# Replacing interface residues in a minibinder against SixA

The surface that this binder covers on SixA, a phosphohistidine phosphatase from Ignavibacteria, is built mostly from loops and helices. It combines an arginine cluster, several lysines and acidic residues, and a proline-containing patch.

Target sequence: MNLYLVRHGAAEDKKPGGRDFDRELTEEGKKKMLTAAKGWKSVIPELDTLVSSPLARALQTAEIVRKEYGLKDEVIQDNRLSPGSRTEDIISLINEMPGDDVAIFGHEPDFSTHVSRLISNSGAEIDFKKGAVAKIVFHGRARLSAGTLEFLIPVKAFGA

Starting minibinder, 63 residues: HMTEEERRLRREILELKYVIVDIKEDVEEAEAEGDPAGREEAERRLEERQRDLREARAKLAAA

Here is the predicted structure of the unmutated complex.
């Protein structure tokens, strides 16, 4: 299976009296994500299932990708991708999903930890920029230390 | 047993940590792009959120 981890794009600051849950992508963040998603098709030819943190900035990032790939099914929202995400829960989540090409949308520092634990039992230092996409391949079901990191690509590689 | 106030403060602290990670990257990006006005704005936001985090931690410690 192919797992794609996507960190949400650039988001607005927390408004006075506002909730982190409701922070939205900036207009610049939306523009950069769209440009990146258009470029993804050269290295991510197909996507079957999109699963997002329910936080607005992650869901908005997933919707940009969904629209660009012309996917008819809605983005699945799952609280296991919310801030504080655990790698074991991510493994359970993606093993429940249909299709071979699954994208999950979430947050730092969680996704650096997930990549590290999915590809290594010794640890890895990961710099996971806003809007970047990582591809991890599993032979069969996802499990700790069983993934191969094929790429991690920042948005500026697609539109700089 | 955590009280409602303790639970609220722990949630606020978690949210602030994630917001601060995002803002720190905004500072780095503004520096890389040669945008001093953007850097100063992001640094102001960072300082404000870091103060909020310190205050929330102090309240939790007193709870």
């Amino acid at each position: 299976m192919n797992l794609y981890l996507v960190r949400h794009g650039a988001a607005e600051d927390k408004k006075p009296g506002g909730r982190d849950f409701d922070r939205e992508l900036t207009e610049e963040g939306k523009k950069k994500m769209l440009t990146a998603a258009k470029g993804w098709k050269s290295v991510i030819p197909e996507l079957d299932t999109l699963v997002s943190s329910p936080l607005a900035r992650a869901l908005q990032t997933a919707e940009i990708v969904r629209k660009e790939y012309g996917l008819k099914d809605e983005v699945i929202q799952d609280n296991r991708l919310s801030p504080g995400s655990r790698t074991e829960d991510i493994i359970s989540l993606i093993n429940e999903m249909p299709g071979d090409d699954v994208a999950i949308f979430g947050h730092e520092p969680d996704f650096s930890t997930h990549v590290s634990r999915l590809i290594s039992n010794s640890g890895a230092e990961i710099d996971f920029k806003k809007g970047a996409v990582a591809k991890i391949v599993f032979h069969g079901r996802a499990r700790l230390s069983a993934g191969t990191l094929e790429f991690l690509i920042p948005v500026k590689a697609f539109g700089a | 047993h955590m009280t409602e106030e303790e639970r609220r403060l722990r949630r606020e602290i978690l949210e602030l940590k994630y917001v601060i990670v995002d803002i720190k990257e905004d500072v780095e990006e503004a520096e890389a792009e040669g945008d001093p006005a953007g850097r100063e704005e992001a640094e102001r936001r960072l300082e404000e959120r870091q103060r909020d985090l310190r205050e929330a931690r102090a309240k939790l410690a007193a709870a």

Binding was never measured; all structures and outcomes here were computed.

The binder's first helix supplied most contacts. Its Tyr18 lay against target Pro83 and His107 through Asp110, while its Asp22 paired with the arginine cluster. From the second helix, Arg45 and Arg49 reached target Asp13. Each trial made replacements in the current lead, the best binder so far, and was compared with it.

## Trial 1: Ala32Glu and Glu33Asp

In the first helix, Ala32 had no lasting target contact, and Glu33 formed a salt bridge with target Lys32. The predicted effect of replacing both was inconsequential, so the starting design stayed. Glu32 only grazed target Lys129, while Asp33 switched to target Lys156, perhaps an even trade.

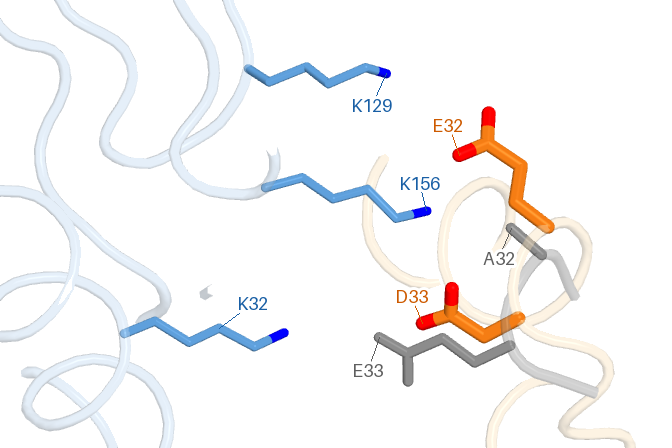
Ala32Glu and Glu33Asp near target Lys32, Lys129 and Lys156, with old side chains gray, new ones orange and target residues blue. Throughout, dashed lines are the polar contacts of just the one model drawn; the discussion ignores those that don't recur across predictions.

## Trial 2: Leu14Phe and Ala32Glu

Leu14, earlier in that helix, brushed target Pro83, and Ala32 lacked a partner. The variant was predicted to bind more strongly and became the current lead. Phe14 rested against target Pro83 and Gly84, and Glu32 bridged to target Lys129 and Lys156. Broader packing by the ring, added charge pairing or both could have helped.

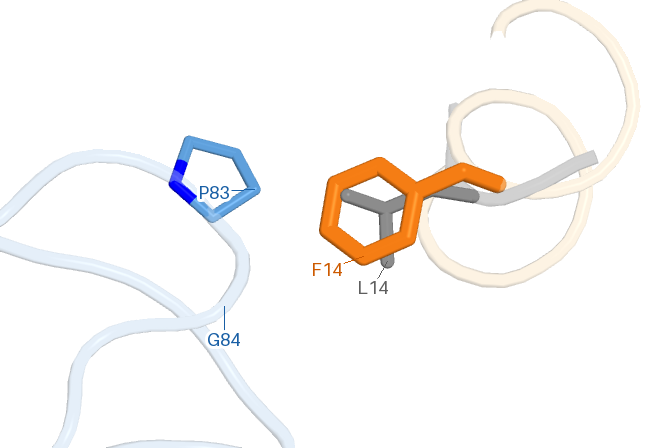
Leu14Phe beside target Pro83 and Gly84.

## Trial 3: Glu33Asp

Glu33, paired with target Lys32, was now shortened on its own. Modelled binding came out equivalent, and Glu33 stayed. Asp33 again found target Lys156, suggesting that either lysine served about equally well.

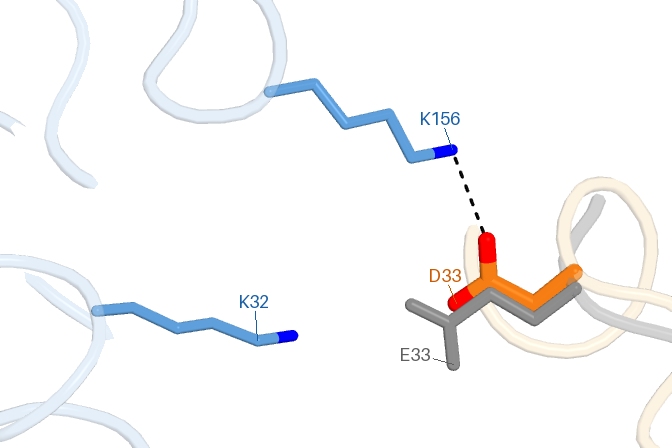
Glu33Asp with target Lys32 and Lys156.

## Trial 4: Glu28Gln

Glu28, in the first helix, made only glancing contact with target Lys129. Removing its charge neither raised nor lowered predicted affinity, and the current lead stood. Gln28 skimmed target Asp127 and Lys129, probably too lightly to matter.

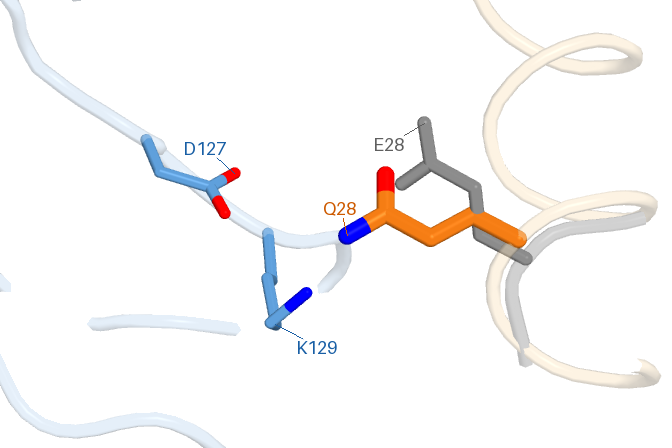
Glu28Gln near target Asp127 and Lys129.

## Trial 5: Phe14Gln and Glu33Ile

Phe14 covered target Pro83 and Gly84, and Glu33 paired with target Lys32. The variant was expected to be less able to bind and was dropped. Gln14 hydrogen-bonded to the backbone of target Pro83, Ile33 found no steady partner, and binder Glu28 took over target Lys129 from Glu32. Lost ring packing or lost charge pairing may have been responsible.

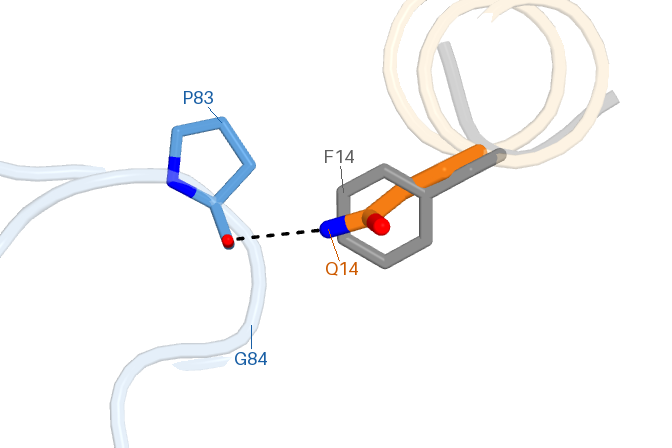
Phe14Gln beside target Pro83 and Gly84.

## Trial 6: Val19Glu

Val19, midway along the first helix, nestled against target Lys14 and Arg23. The model suggested lower affinity with glutamate, so valine stayed. Glu19 gained a salt bridge to target Lys14 but sat near target Asp13 and Asp20, whose repulsion likely outweighed it.

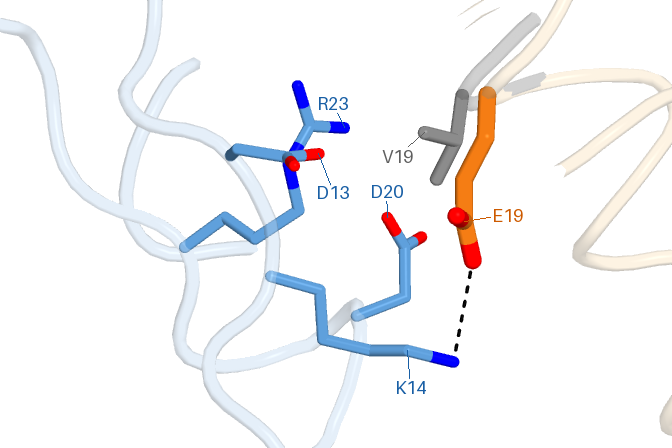
Val19Glu among target Asp13, Lys14, Asp20 and Arg23.

## Trial 7: Ile23Leu

Ile23, a turn further along, scarcely reached target Asp13. The replacement was predicted to be beneficial and joined the current lead. Leu23 packed against that aspartate, plausibly because moving the side-chain branch outward improved the fit. Elsewhere, binder Glu15 gained a salt bridge to target Arg19, while binder Glu29 and Glu32 lost theirs to target Lys32 and Lys129.

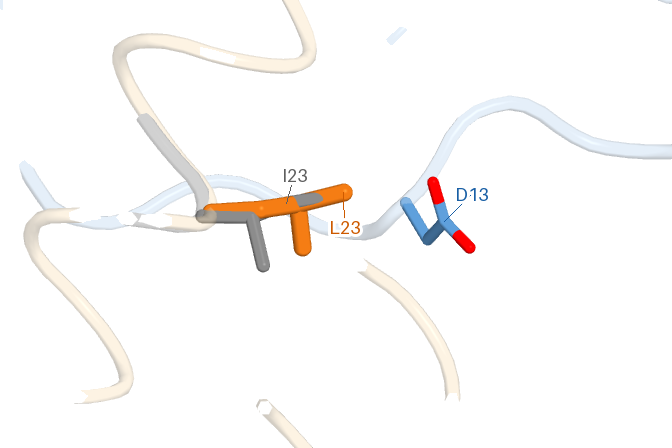
Ile23Leu beside target Asp13.

## Trial 8: Glu33Ile and Arg49Tyr

Glu33 and Arg49 formed salt bridges with target Lys32 and Asp13, respectively. This binder was predicted to be far weaker than the current lead and was discarded. Ile33 made no lasting contact, Tyr49 merely brushed target Lys14, and binder Glu15 and Val19 lost contacts too. Giving up complementary charges probably hurt, though neither replacement was tested alone.

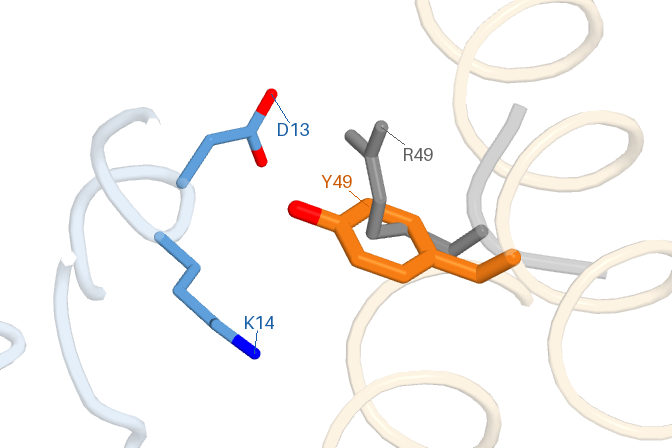
Arg49Tyr near target Asp13 and Lys14.

## Trial 9: Arg45His

Arg45 leaned on target Asp13 from the second helix. Computed binding was better with histidine, which was carried forward. His45 kept the packing and added a hydrogen bond to the aspartate. Its compact ring may have positioned a donor better than the flexible arginine had.

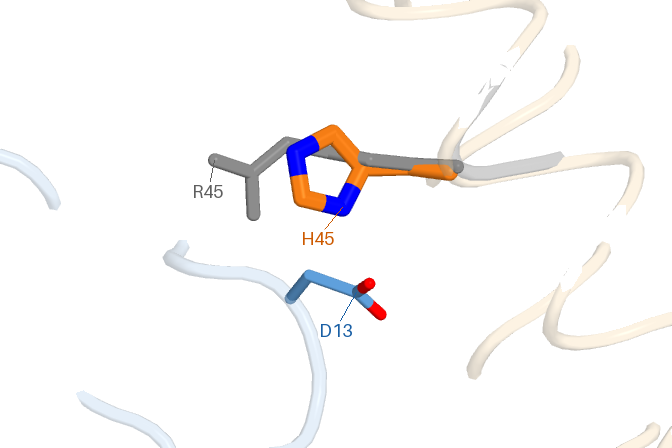
Arg45His beside target Asp13.

## Trial 10: Phe14Leu and Glu25Gln

Phe14 lay on target Pro83, while Glu25, also in the first helix, paired with target Arg7 near the like-charged Asp127. Predicted affinity was greatly lowered, and neither replacement was kept. Leu14 lost steady contact, whereas Gln25 hydrogen-bonded to target Arg7 and packed against Lys129 and Lys130. Losing the ring was a plausible cause, but glutamine's share remained unknown.

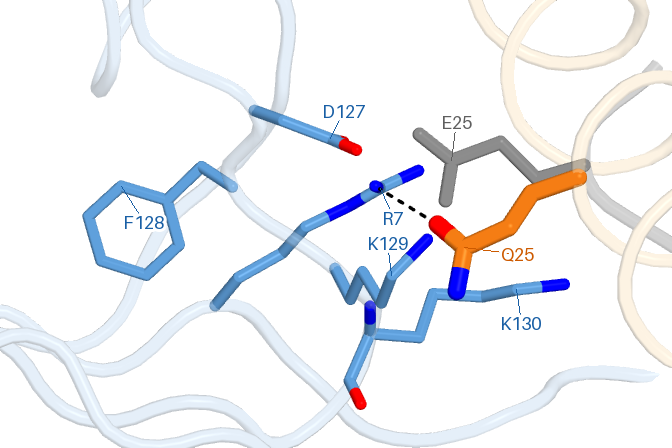
Glu25Gln among target Arg7, Asp127, Phe128, Lys129 and Lys130.

## Trial 11: Glu25Ser

Glu25 still bridged to target Arg7 close to Asp127. The serine variant was expected to be better able to bind and became the current lead. Ser25 hydrogen-bonded to target Arg7 and packed against target Lys130, which also gained a salt bridge from binder Glu29. A small, neutral hydroxyl apparently kept a polar link while easing local repulsion.

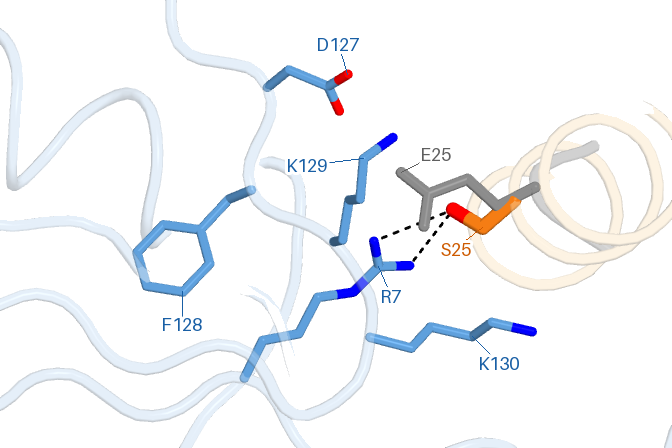
Glu25Ser among target Arg7, Asp127, Phe128, Lys129 and Lys130.

## Trial 12: Leu23Phe

Leu23 rested on target Asp13. The model put affinity lower with phenylalanine, so leucine stayed. Phe23 touched the same residue, but among other shifts, binder Val19 lost target Lys14 and binder Glu29 lost target Lys130. The bulkier ring may have nudged the helix.

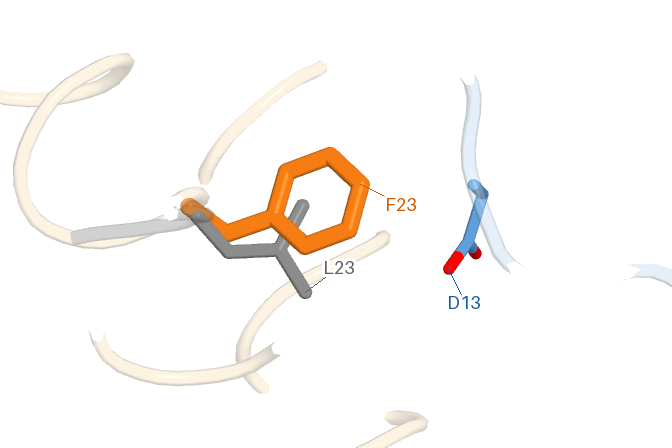
Leu23Phe beside target Asp13.

## Trial 13: Glu15Met

Glu15, in the first helix, packed against target Asp20 and hydrogen-bonded to its backbone. The replacement was predicted to be highly detrimental and was rejected. Met15 preserved the packing without the hydrogen bond, and binder Val19 lost target Lys14. Packing alone seemed insufficient here.

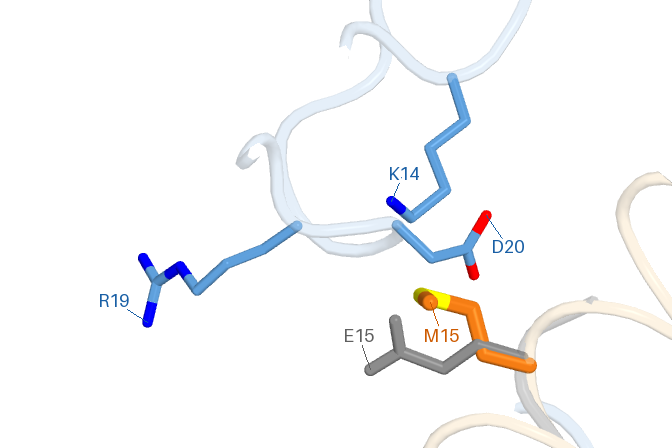
Glu15Met near target Lys14, Arg19 and Asp20.

## Trial 14: Glu32Asp and Arg49Tyr

Glu32 paired with target Lys129, and Arg49 with target Asp13. The resulting binder was modelled as far weaker and was set aside. Both salt bridges gave way to faint contacts, and binder Glu15 let go of target Asp20. Tyr49 had now featured in two large losses, which cast suspicion on it without isolating it.

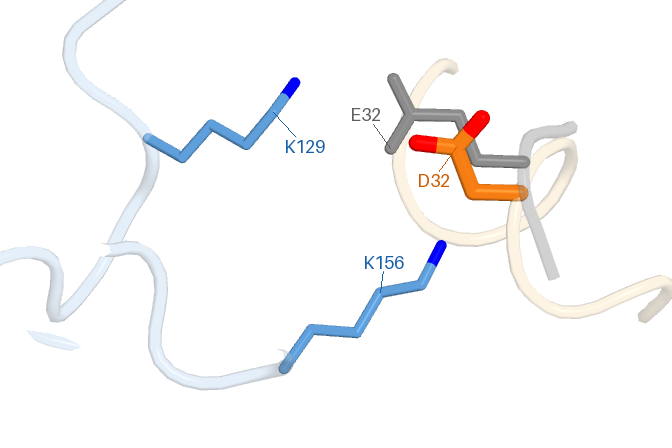
Glu32Asp near target Lys129 and Lys156.

## Trial 15: Arg11Lys and Asp22Gly

Arg11, in the first helix, had no stable partner, whereas Asp22 bridged to target Arg7, Arg23 and Arg57. Predicted binding was far worse, and the current lead stood. The variant could not be placed reliably, leaving its contacts unknown. Removing the carboxylate from the arginine cluster was the likelier cause.

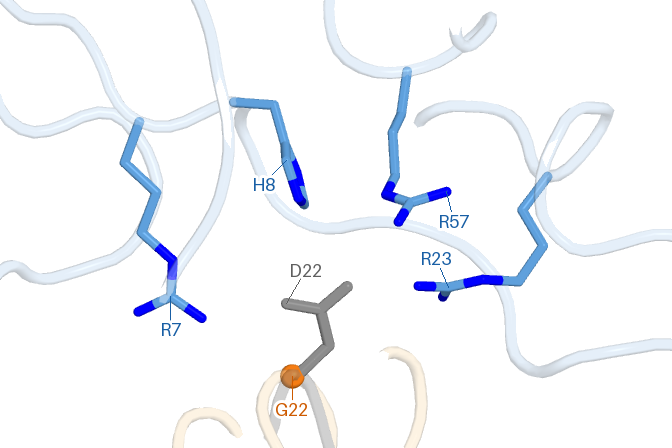
Asp22Gly, laid onto the earlier design's pose, with target Arg7, His8, Arg23 and Arg57.

## Trial 16: Asp22Asn

Asp22, held by the target's arginines, was exchanged for its neutral amide counterpart. Computed affinity fell sharply, so aspartate stayed. No trustworthy binding arrangement emerged. Because asparagine is nearly the same size, the result pointed to a need for negative charge.

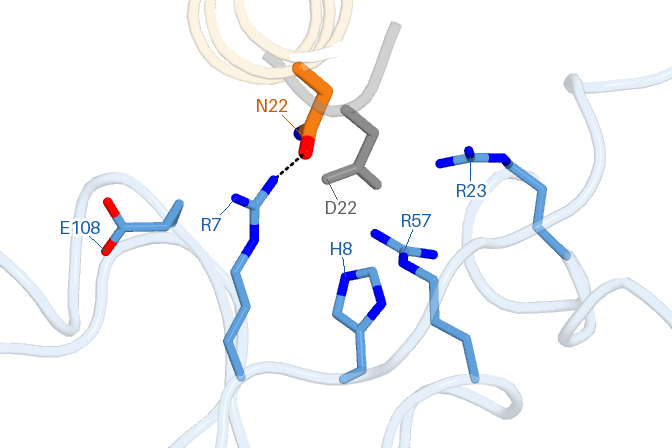
Asp22Asn with target Arg7, His8, Arg23, Arg57 and Glu108.

## Trial 17: Asp22His

The same arginine-bound Asp22 was next replaced with histidine. This variant was expected to be much less able to bind and was dropped. Its placement was again uncertain, consistent with a larger, mostly neutral ring being unable to balance the cluster's positive charge.

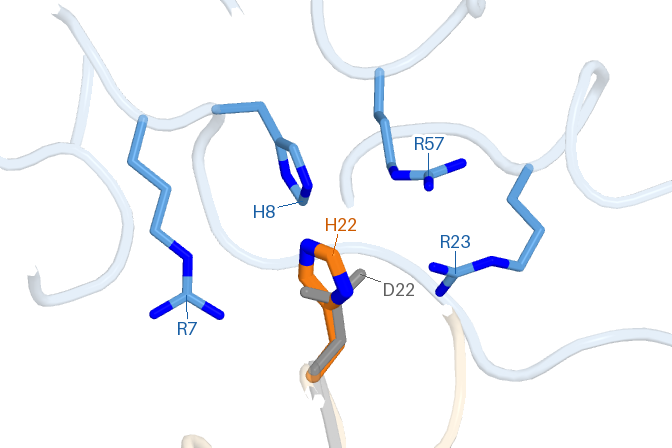
Asp22His, laid onto the earlier design's pose, with target Arg7, His8, Arg23 and Arg57.

## Trial 18: Arg11Gln and Leu23Arg

Arg11 lacked a steady contact, and Leu23 lay against target Asp13. The model suggested lower affinity, and neither replacement was kept. Gln11 remained unengaged. The binder's new arginine bridged to target Asp13 and hydrogen-bonded to the backbone of target Ala11, but approached the target's own Arg23. That repulsion, with lost packing by binder Val19 and His45, may have outweighed the gains.

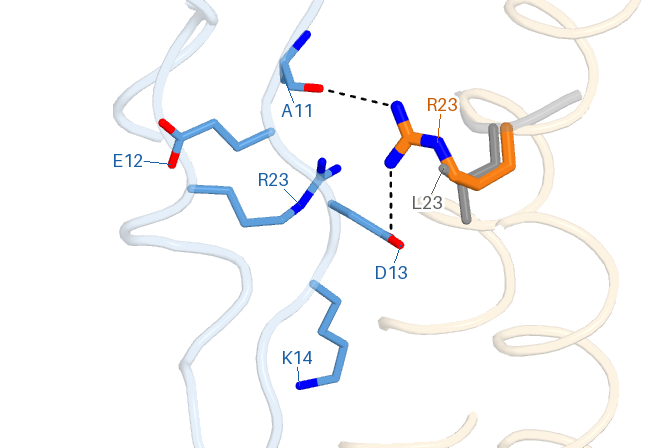
Leu23Arg among target Ala11, Glu12, Asp13, Lys14 and Arg23.

## Trial 19: Glu15Leu and Glu33Asp

Glu15 hydrogen-bonded to the backbone of target Asp20, and Glu33 paired with target Lys32. The combination was predicted to be detrimental and was not adopted. Leu15 packed against target Asp20 and Pro83, and Asp33 moved to target Lys156. Since Glu33Asp alone had been neutral earlier, the missing hydrogen bond was the likelier cause, as with methionine.

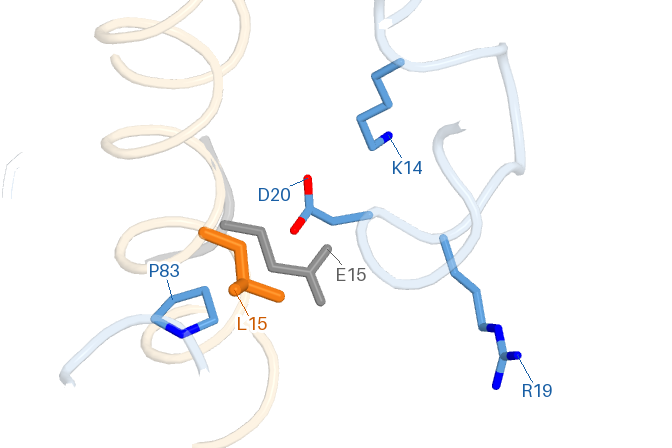
Glu15Leu near target Lys14, Arg19, Asp20 and Pro83.

## The final design

The best design came from trial 11 and carried Leu14Phe, Ile23Leu, Glu25Ser, Ala32Glu and Arg45His. It was predicted to bind far better than the start, with a confidently modelled interface.

Final sequence: HMTEEERRLRREIFELKYVIVDLKSDVEEAEEEGDPAGREEAERHLEERQRDLREARAKLAAA

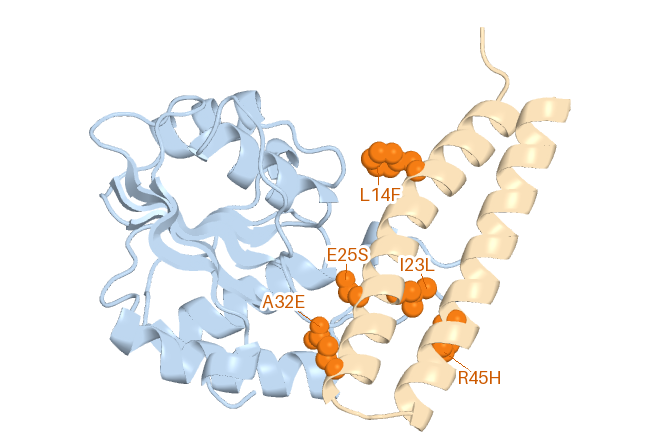
The final complex, with the target pale blue, the binder pale orange and side chains that differ from the start as orange spheres.

## What SixA wants from a binder

Above all, the predictions favored aspartate at binder position 22, facing target Arg7, Arg23 and Arg57. Binder Tyr18 packed broadly and hydrogen-bonded to target Gly84 and Asp110, though it was never varied.

Around this core, they favored an aromatic ring at position 14 against target Pro83, a hydrogen-bonding glutamate at 15, valine over glutamate at 19, and a small polar serine at 25. Target Asp13 was best served by binder Leu23, His45 and Arg49. Acidic residues at 29, 32 and 33 met the target's lysines, with aspartate tolerated at 33, as was glutamine at nearby 28.

The predictions argued against removing the charge at binder position 22, nonpolar residues at 15, an acid at 19, and bulky or positive residues at 23. Tyrosine at 49 and isoleucine at 33 also appeared only in poorer variants, though always alongside another replacement.